Reshaping an antibody Fv against NirD

NirD is the small subunit of a bacterial nitrite reductase, and it was the target for the antibody Fv described here.

Target sequence: MQFSQSIATTWITVCSLEDIIPNTGVCALVNDQQVAIFRVGQDQLYAIDNYDPFSKAYVLSRGIVGDRNGIPKVASPIYKQNFNLKTGECFDDSAVTIRTFAVQLIDNQVQIGLS

Starting Fv: VH: QVQLTESGPGLVAPSQSLSITCTVSGFSLTDYLVHWVRQPPGKGLEWLVVIWSDGDTNYNSALKSRLSISKDNSKSQVFLKMNSLQTDDTAMYYCARGMLMDYWGQGTTLTVSS VL: DIELTQSPATLSVTPGDSVSLSCRASQSVRRYLHWYQQKSHESPRLLIKYASTLMSGIPSRFSGSGSGTDFTLSINSVETEDFGMYFCQQDYSDPYTFGGGTKLEIK

Computed backbone of the complex, before any changes:
Amino acid sequence: MQFSQSIATTWITVCSLEDIIPNTGVCALVNDQQVAIFRVGQDQLYAIDNYDPFSKAYVLSRGIVGDRNGIPKVASPIYKQNFNLKTGECFDDSAVTIRTFAVQLIDNQVQIGLS
Amino acid sequence: QVQLTESGPGLVAPSQSLSITCTVSGFSLTDYLVHWVRQPPGKGLEWLVVIWSDGDTNYNSALKSRLSISKDNSKSQVFLKMNSLQTDDTAMYYCARGMLMDYWGQGTTLTVSS
Amino acid sequence: DIELTQSPATLSVTPGDSVSLSCRASQSVRRYLHWYQQKSHESPRLLIKYASTLMSGIPSRFSGSGSGTDFTLSINSVETEDFGMYFCQQDYSDPYTFGGGTKLEIK
Repeated sequence: MQFSQSIATTWITVCSLEDIIPNTGVCALVNDQQVAIFRVGQDQLYAIDNYDPFSKAYVLSRGIVGDRNGIPKVASPIYKQNFNLKTGECFDDSAVTIRTFAVQLIDNQVQIGLS
Repeated sequence: QVQLTESGPGLVAPSQSLSITCTVSGFSLTDYLVHWVRQPPGKGLEWLVVIWSDGDTNYNSALKSRLSISKDNSKSQVFLKMNSLQTDDTAMYYCARGMLMDYWGQGTTLTVSS
Repeated sequence: DIELTQSPATLSVTPGDSVSLSCRASQSVRRYLHWYQQKSHESPRLLIKYASTLMSGIPSRFSGSGSGTDFTLSINSVETEDFGMYFCQQDYSDPYTFGGGTKLEIK
């Protein structure tokens, strides 16, 4: 359970871990919100808004996963802006932040936390 | 330090063209997009155009036929051109950095008058 | 285009009063609504991003709330330095649009 920015009160199961290829993302519709879920390495999970504020399109789950100095990131498939998967901050425009979601792995099931 | 500075002609006759320059420092135009925004005296803000770090542009459709934007990354300059000026183009013209316009220049005044 | 309607057009207050400024969008901008302050003869300054996140250096008497179409900027105990224009702005959909502004002036 992530704390500090949001406290999850409801957990929704969206898929199994094996439904996400390592170092890729998928999109899930969670309570009418498109959530991009990324698997980094074997079992590190991150969840962010699928909406890319630069292209104004719901595309971030199709982005390229990578890292910057050990910090996991995703590059938008449209204009290539890089987002910190832990914080939602944009590396390429310091004021831009996208929403992150709590995510956990319980019994091989990927769950998204809602507040 | 992030800084933007607009410069332009100040006074221009109707039907002429405007050319104004935004000179930036403290960041690279290959890293950040830049907007132009204007404000007629005593009125609100009107977004004009954006130029993206890769050179793509998006114009306010109401003004698109009269506007063009370009930049020179090596000189850290963004250029706005507006044709067929009318008296209601009189305004303060600002450039601003980034998606959220978190840094603004101090603006340059354009007066369109005979 | 997403139209932003600000109300009231003018607020006349005495320093120390608390005020709320309204911004309504013609369609949902989710939380992609930002507030700017513009003092006389100055450039706009970004106060609040994403409806409610205060920018660094902005006094805590400022706060923002709302999502979707209905947004509020609040100032608790207005100070003399707060008088000026306030604009909301959306970047959810092109083109970027600003509200018409609310003038906060001394009574």

The site consisted mostly of loops. One part was rich in aromatics, with Y51, F54, Y58 and Y79 alongside D49, P53, K56 and Q81, and the other ran from D92 to R99. Antibody residues are marked VH or VL and numbered sequentially along each chain, while unmarked residues belong to NirD.

Every structure and outcome here came from computational prediction, and nothing was measured. Each variant was built on the best design up to that point, called the parent, and compared with it.

1. VH M99→I replaced a CDR-H3 methionine that lay against F54 and V96 and hydrogen-bonded to D93 through its backbone. It was predicted to be very harmful, and the parent stayed. The Fv could no longer be placed reliably. Isoleucine branches right next to the backbone, which may have crowded this spot or distorted the loop.

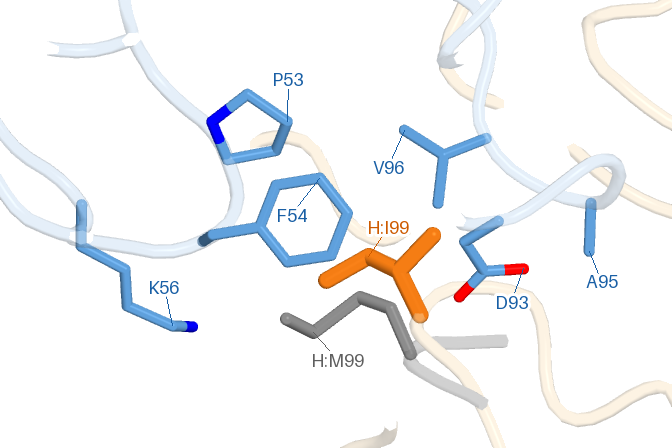
VH M99→I near F54, D93 and V96, with the old side chain gray, the new one orange and target residues blue. Throughout, dashed lines are the polar contacts of just the one model drawn; the text follows the consensus of the predictions, so the two can differ.

2. VH Y32→L + VH W52→Y + VH M99→L changed each heavy-chain CDR. VH Y32 had touched D93 and hydrogen-bonded to the S94 backbone, VH W52 had rested on F54 and Y79, and VH M99 on F54 and V96. The variant came out ahead in the prediction and became the parent. VH L32 kept only the D93 contact, while VH Y52 stayed against Y79 and bonded to the F54 backbone. VH L99 preserved methionine's contacts and added P53, perhaps because leucine branches farther out than isoleucine. The credit could not be divided among the three.

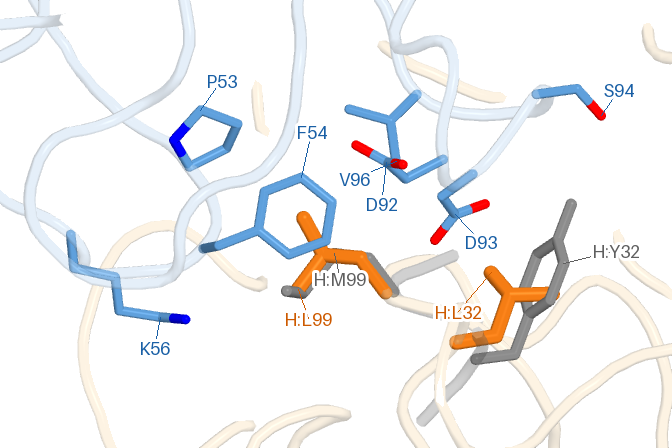
VH M99→L and VH Y32→L with P53, F54, D93, S94 and V96.

3. VH Y52→Q + VL Y32→F + VL D94→H altered the partners of F54 and Y79, of Y51, and of K56, respectively. The predicted effect was strongly negative, so the variant was dropped. No dependable binding mode emerged. Losing the VH ring or the salt bridge from VL D94 to K56 could each have contributed.

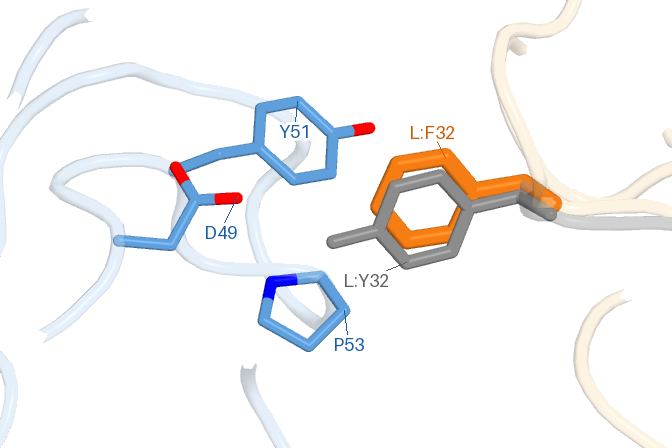
VL Y32→F overlaid on the parent's pose, near D49, Y51 and P53.

4. VH Y52→M + VL Y32→M + VL K49→M put methionine in place of the rings touching Y79 and Y51, and of a framework lysine hydrogen-bonded to the A95 backbone. This set fell far behind in the prediction and was discarded. Its position on NirD was uncertain. Methionine offers neither a flat face nor a side-chain hydrogen-bond donor, and either loss may have mattered.

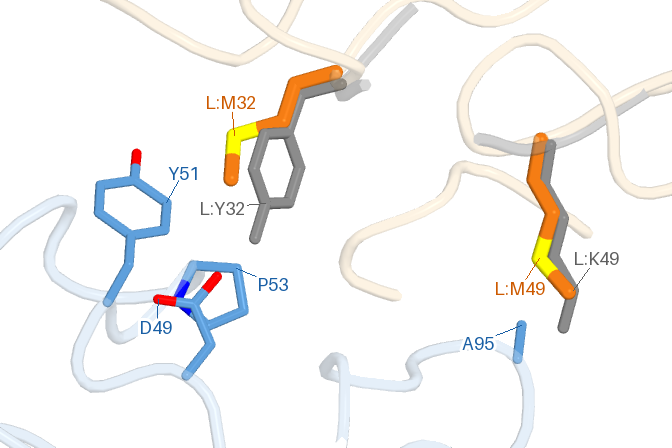
VL Y32→M and VL K49→M superimposed on the parent's pose, with Y51, P53 and A95.

5. VL Y96→W enlarged a CDR-L3 residue that both lay against K56 and hydrogen-bonded to it. The replacement was predicted to be helpful and was carried forward. Tryptophan held the contact but gave up the hydrogen bond. Its broad, electron-rich ring probably made a better surface for the lysine's long chain and positive charge.

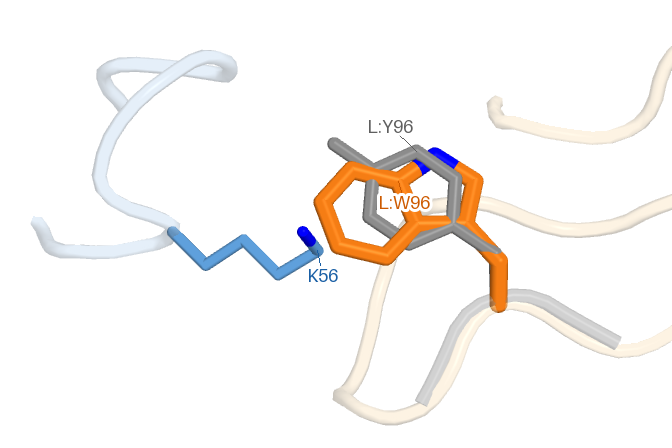
VL Y96→W beside K56.

6. VL D91→Q replaced an aspartate that only grazed Y51 and K56. The variant came out far behind in the prediction, and the parent stood. No trustworthy complex was obtained, which such faint contacts did not explain. The aspartate may have supported the loop's shape or supplied useful negative charge near K56.

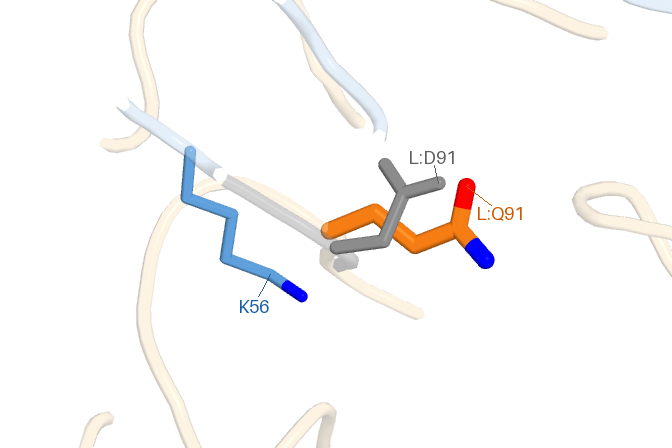
VL D91→Q near K56, laid over the parent's pose.

7. VH L32→Y + VH Y52→W + VL R31→Y restored two starting residues, at positions touching D93, F54 and Y79, and replaced an arginine bonded to the T97 backbone. The predicted effect was negative, and none was kept. VH Y32 hydrogen-bonded to S94, and VL Y31 bonded to D49 and leaned on R99. However, VH W52 touched only F54, and VH D56 also lost Y79. Giving up Y79 and the backbone bonds to F54 and T97 may have outweighed the gains.

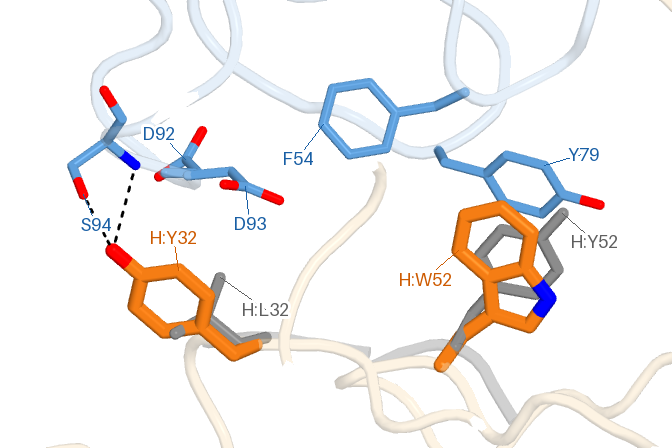
VH L32→Y and VH Y52→W with F54, Y79, D93 and S94.

8. VH D31→S changed a CDR-H1 residue in marginal contact with D92. It was predicted to be harmless but no improvement, so the parent remained. Serine was equally peripheral, suggesting that the two acids had been too far apart to repel much.

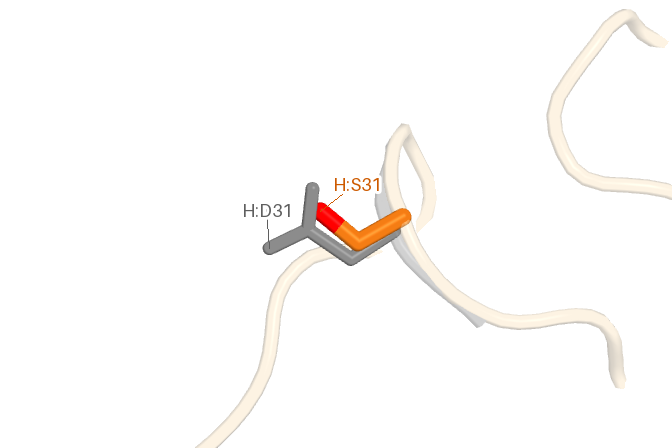
VH D31→S, with no target residue near enough to draw.

9. VL R31→Y + VL Y50→W + VL Y92→D replaced two residues hydrogen-bonded to the T97 backbone and a tyrosine that engaged Y51 and Y58. Together they were predicted to be very harmful and were rejected. The Fv had no convincing placement. Disturbing the T97 bonds while removing a ring from Y51 may have loosened both ends of the light chain's grip.

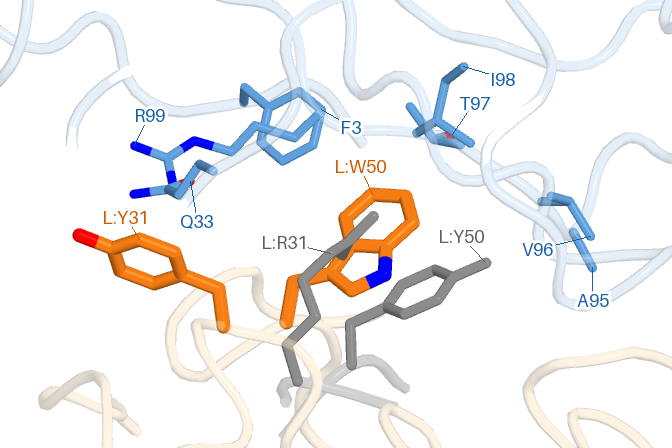
VL Y50→W and VL R31→Y near A95, V96, T97 and R99.

10. VH L33→Y + VL K49→Y + VL D91→Q changed a leucine against F54, the lysine bonded to A95, and the aspartate on the fringe of Y51 and K56. The predicted effect was heavily negative, leaving the parent in place. Again the binding mode was unresolved. VL D91→Q had done as much alone, so little could be learned about the two tyrosines.

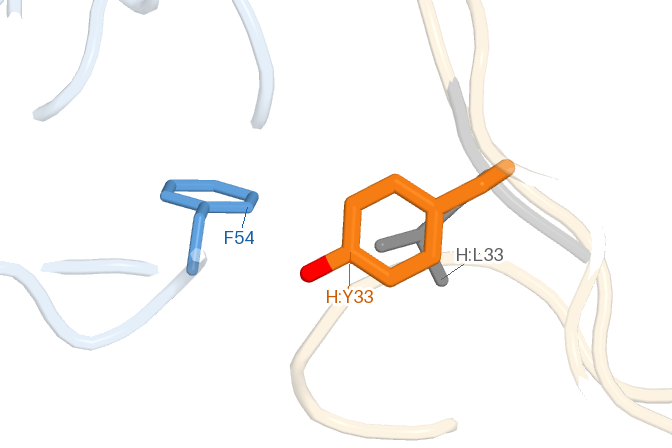
VH L33→Y beside F54, overlaid on the parent's pose.

11. VL K49→L changed only the framework lysine that hydrogen-bonded to the A95 backbone. It came out far behind in the prediction and was not retained. The complex could not be modelled with confidence. Leucine has no amine to offer a backbone carbonyl, so that bond probably mattered, and the lysine's charge may have too.

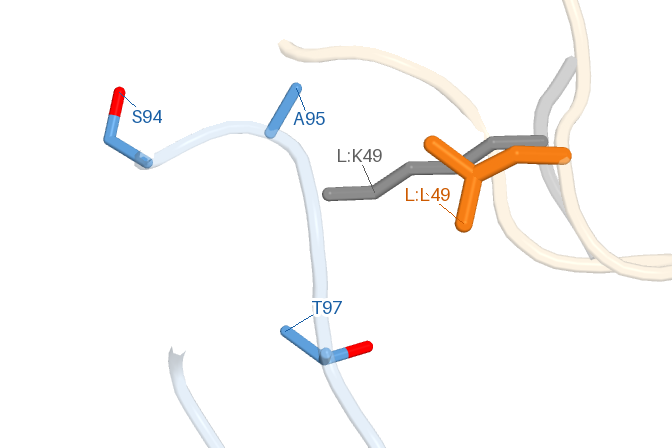
VL K49→L superimposed on the parent's pose, near S94, A95 and T97.

12. VH D54→G removed a CDR-H2 side chain that just brushed Y79. The predicted effect was positive, and this variant became the parent. Glycine made no lasting contact itself, but VH Y52 now settled against F54, while VH D56 lost a hydrogen bond to Y79. The benefit was probably indirect, with a more flexible turn letting the tyrosine seat better.

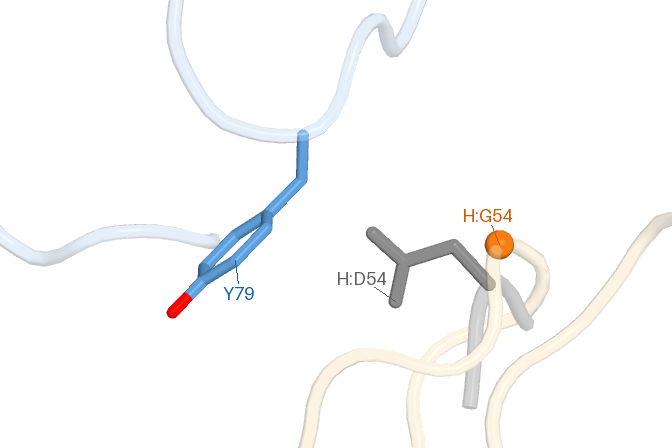
VH D54→G near Y79.

13. VH L33→A + VH Y52→F + VL D94→H trimmed two residues lying against F54, one also bonded to its backbone and touching Y79, and replaced the salt-bridge partner of K56. The combination was predicted to be severely harmful and was set aside. VH A33 lost touch with NirD, VH F52 only skimmed F54 and Y79, and VL H94 met K56 without a salt bridge. A new bond from the VL D91 backbone to K56 apparently could not offset these losses.

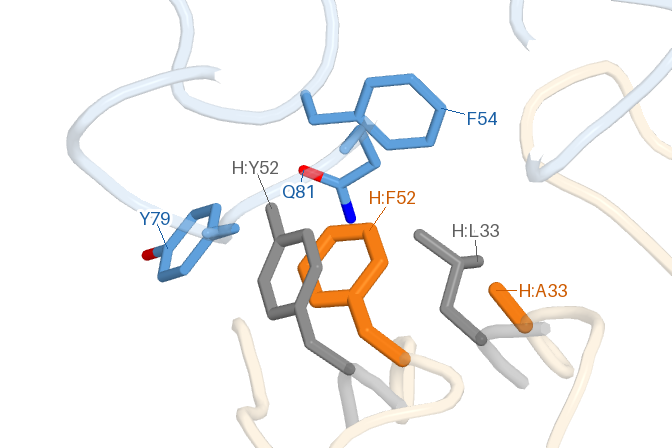
VH Y52→F and VH L33→A with F54, Y79 and Q81.

14. VH L32→W put a large ring where leucine had touched D93. The variant came out behind in the prediction, so leucine stayed. Tryptophan still met D93, and VH L100 gained contact with V96, which left the decline unexplained. Variant 7, with tyrosine here, had also trailed, hinting that bulk was unhelpful.

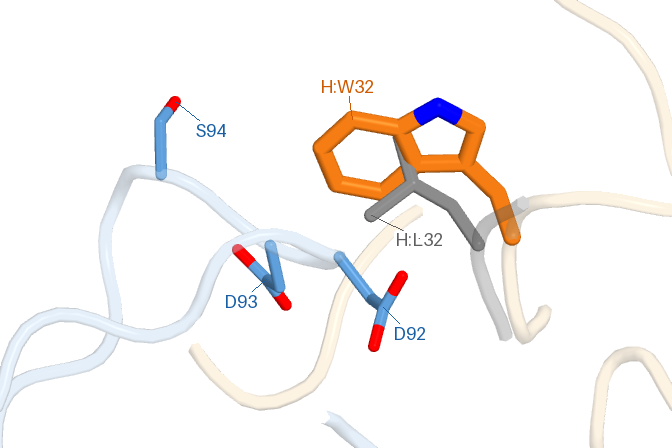
VH L32→W beside D92, D93 and S94.

15. VL Y92→F removed the hydroxyl from a residue that hydrogen-bonded to Y58, lay against Y51 and bonded to Y51 through its backbone. The predicted effect was neutral, and the parent was kept. Phenylalanine preserved both interactions with Y51, so the bond to Y58 appeared dispensable.

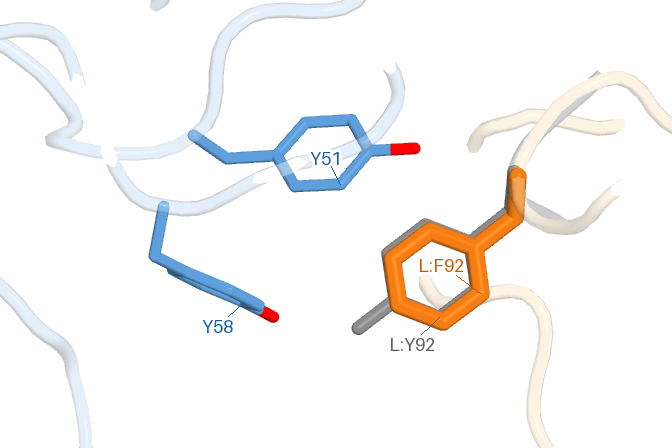
VL Y92→F with Y51 and Y58.

16. VH G98→R added a long, positive side chain where glycine had scarcely reached D93. It was predicted to be harmful and went no further. Arginine formed a salt bridge with D93 and a hydrogen bond to S94, and VH D102 no longer sat close to the like-charged D93. But VH L32 lost D93, and VL Y50 no longer rested on T97. Making room for arginine probably cost more than the new bonds returned.

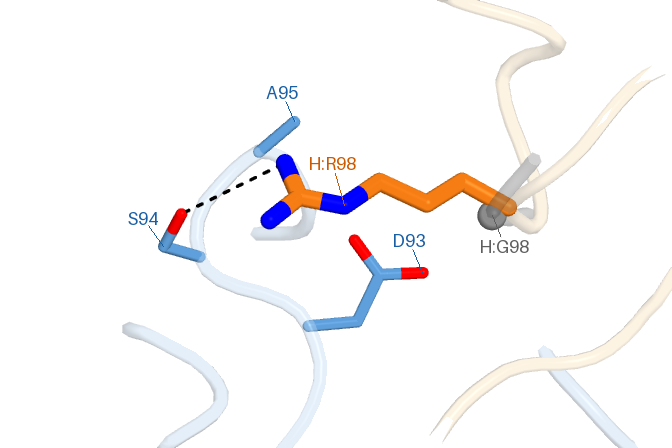
VH G98→R near D93, S94 and A95.

17. VH D31→E + VH D56→T + VL K49→D altered the peripheral neighbor of D92, an aspartate against Y79, and the lysine bonded to A95. The variant finished far behind in the prediction and was dropped. No reliable arrangement was found. VL D49 was the likeliest cause, given variant 11 and aspartate's inability to donate a hydrogen bond, though the others were not cleared.

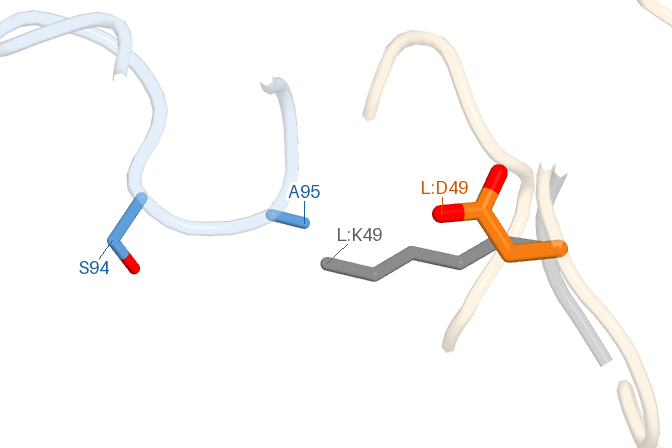
VL K49→D near S94 and A95.

18. VL Y50→F removed the hydroxyl from a tyrosine that rested on T97 and bonded to its backbone. The variant came out level in the prediction, and the parent stayed. Phenylalanine lay against V96 instead, and this hydrophobic contact may have made up for the lost bond.

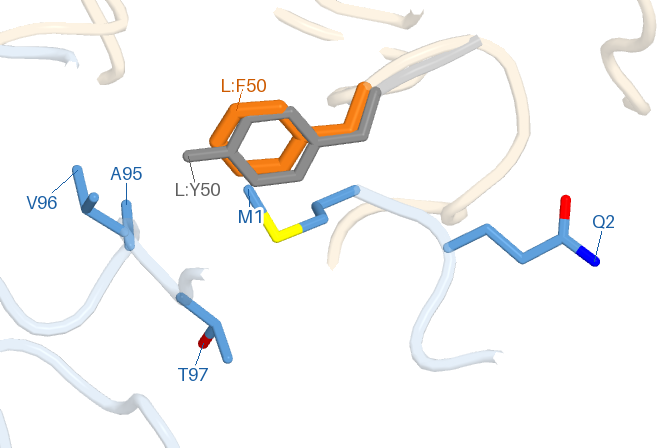
VL Y50→F with A95, V96 and T97.

The best design was variant 12, which came out far ahead of the starting Fv in the prediction, with a confidently modelled interface. It carried VH Y32→L + VH W52→Y + VH D54→G + VH M99→L + VL Y96→W.

Final Fv: VH: QVQLTESGPGLVAPSQSLSITCTVSGFSLTDLLVHWVRQPPGKGLEWLVVIYSGGDTNYNSALKSRLSISKDNSKSQVFLKMNSLQTDDTAMYYCARGLLMDYWGQGTTLTVSS VL: DIELTQSPATLSVTPGDSVSLSCRASQSVRRYLHWYQQKSHESPRLLIKYASTLMSGIPSRFSGSGSGTDFTLSINSVETEDFGMYFCQQDYSDPWTFGGGTKLEIK

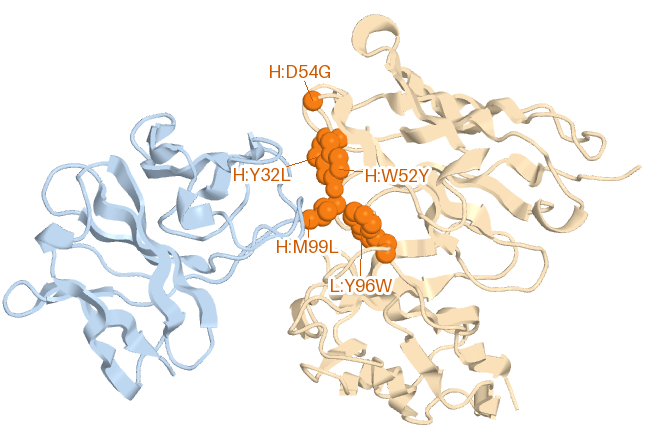
The final complex, with NirD pale blue, the Fv pale orange and side chains that differ from the start as orange spheres.

The predictions favored hydrophobic cover around F54: leucine at VH 99 reaching P53, F54 and V96, leucine at VH 33, and tyrosine at VH 52 spanning F54 and Y79, helped by glycine at VH 54. Several of these were only changed in combination, so their individual worth remained uncertain. Beside D93, leucine at VH 32 and glycine at VH 98 did better than larger residues.

On the light chain, the predictions favored tryptophan at VL 96 against K56, aspartate at VL 91, and lysine at VL 49 for the A95 backbone. The best design also kept salt bridges from VL D94 to K56 and from VL R30 to D49, plus rings at VL 32 and VL 92 against Y51. Tyrosine and phenylalanine served about equally at VL 50 and VL 92.

The changes to avoid, by these predictions, were isoleucine at VH 99, replacing VL K49 or VL D91, and adding bulk near D93, even when it brought a salt bridge.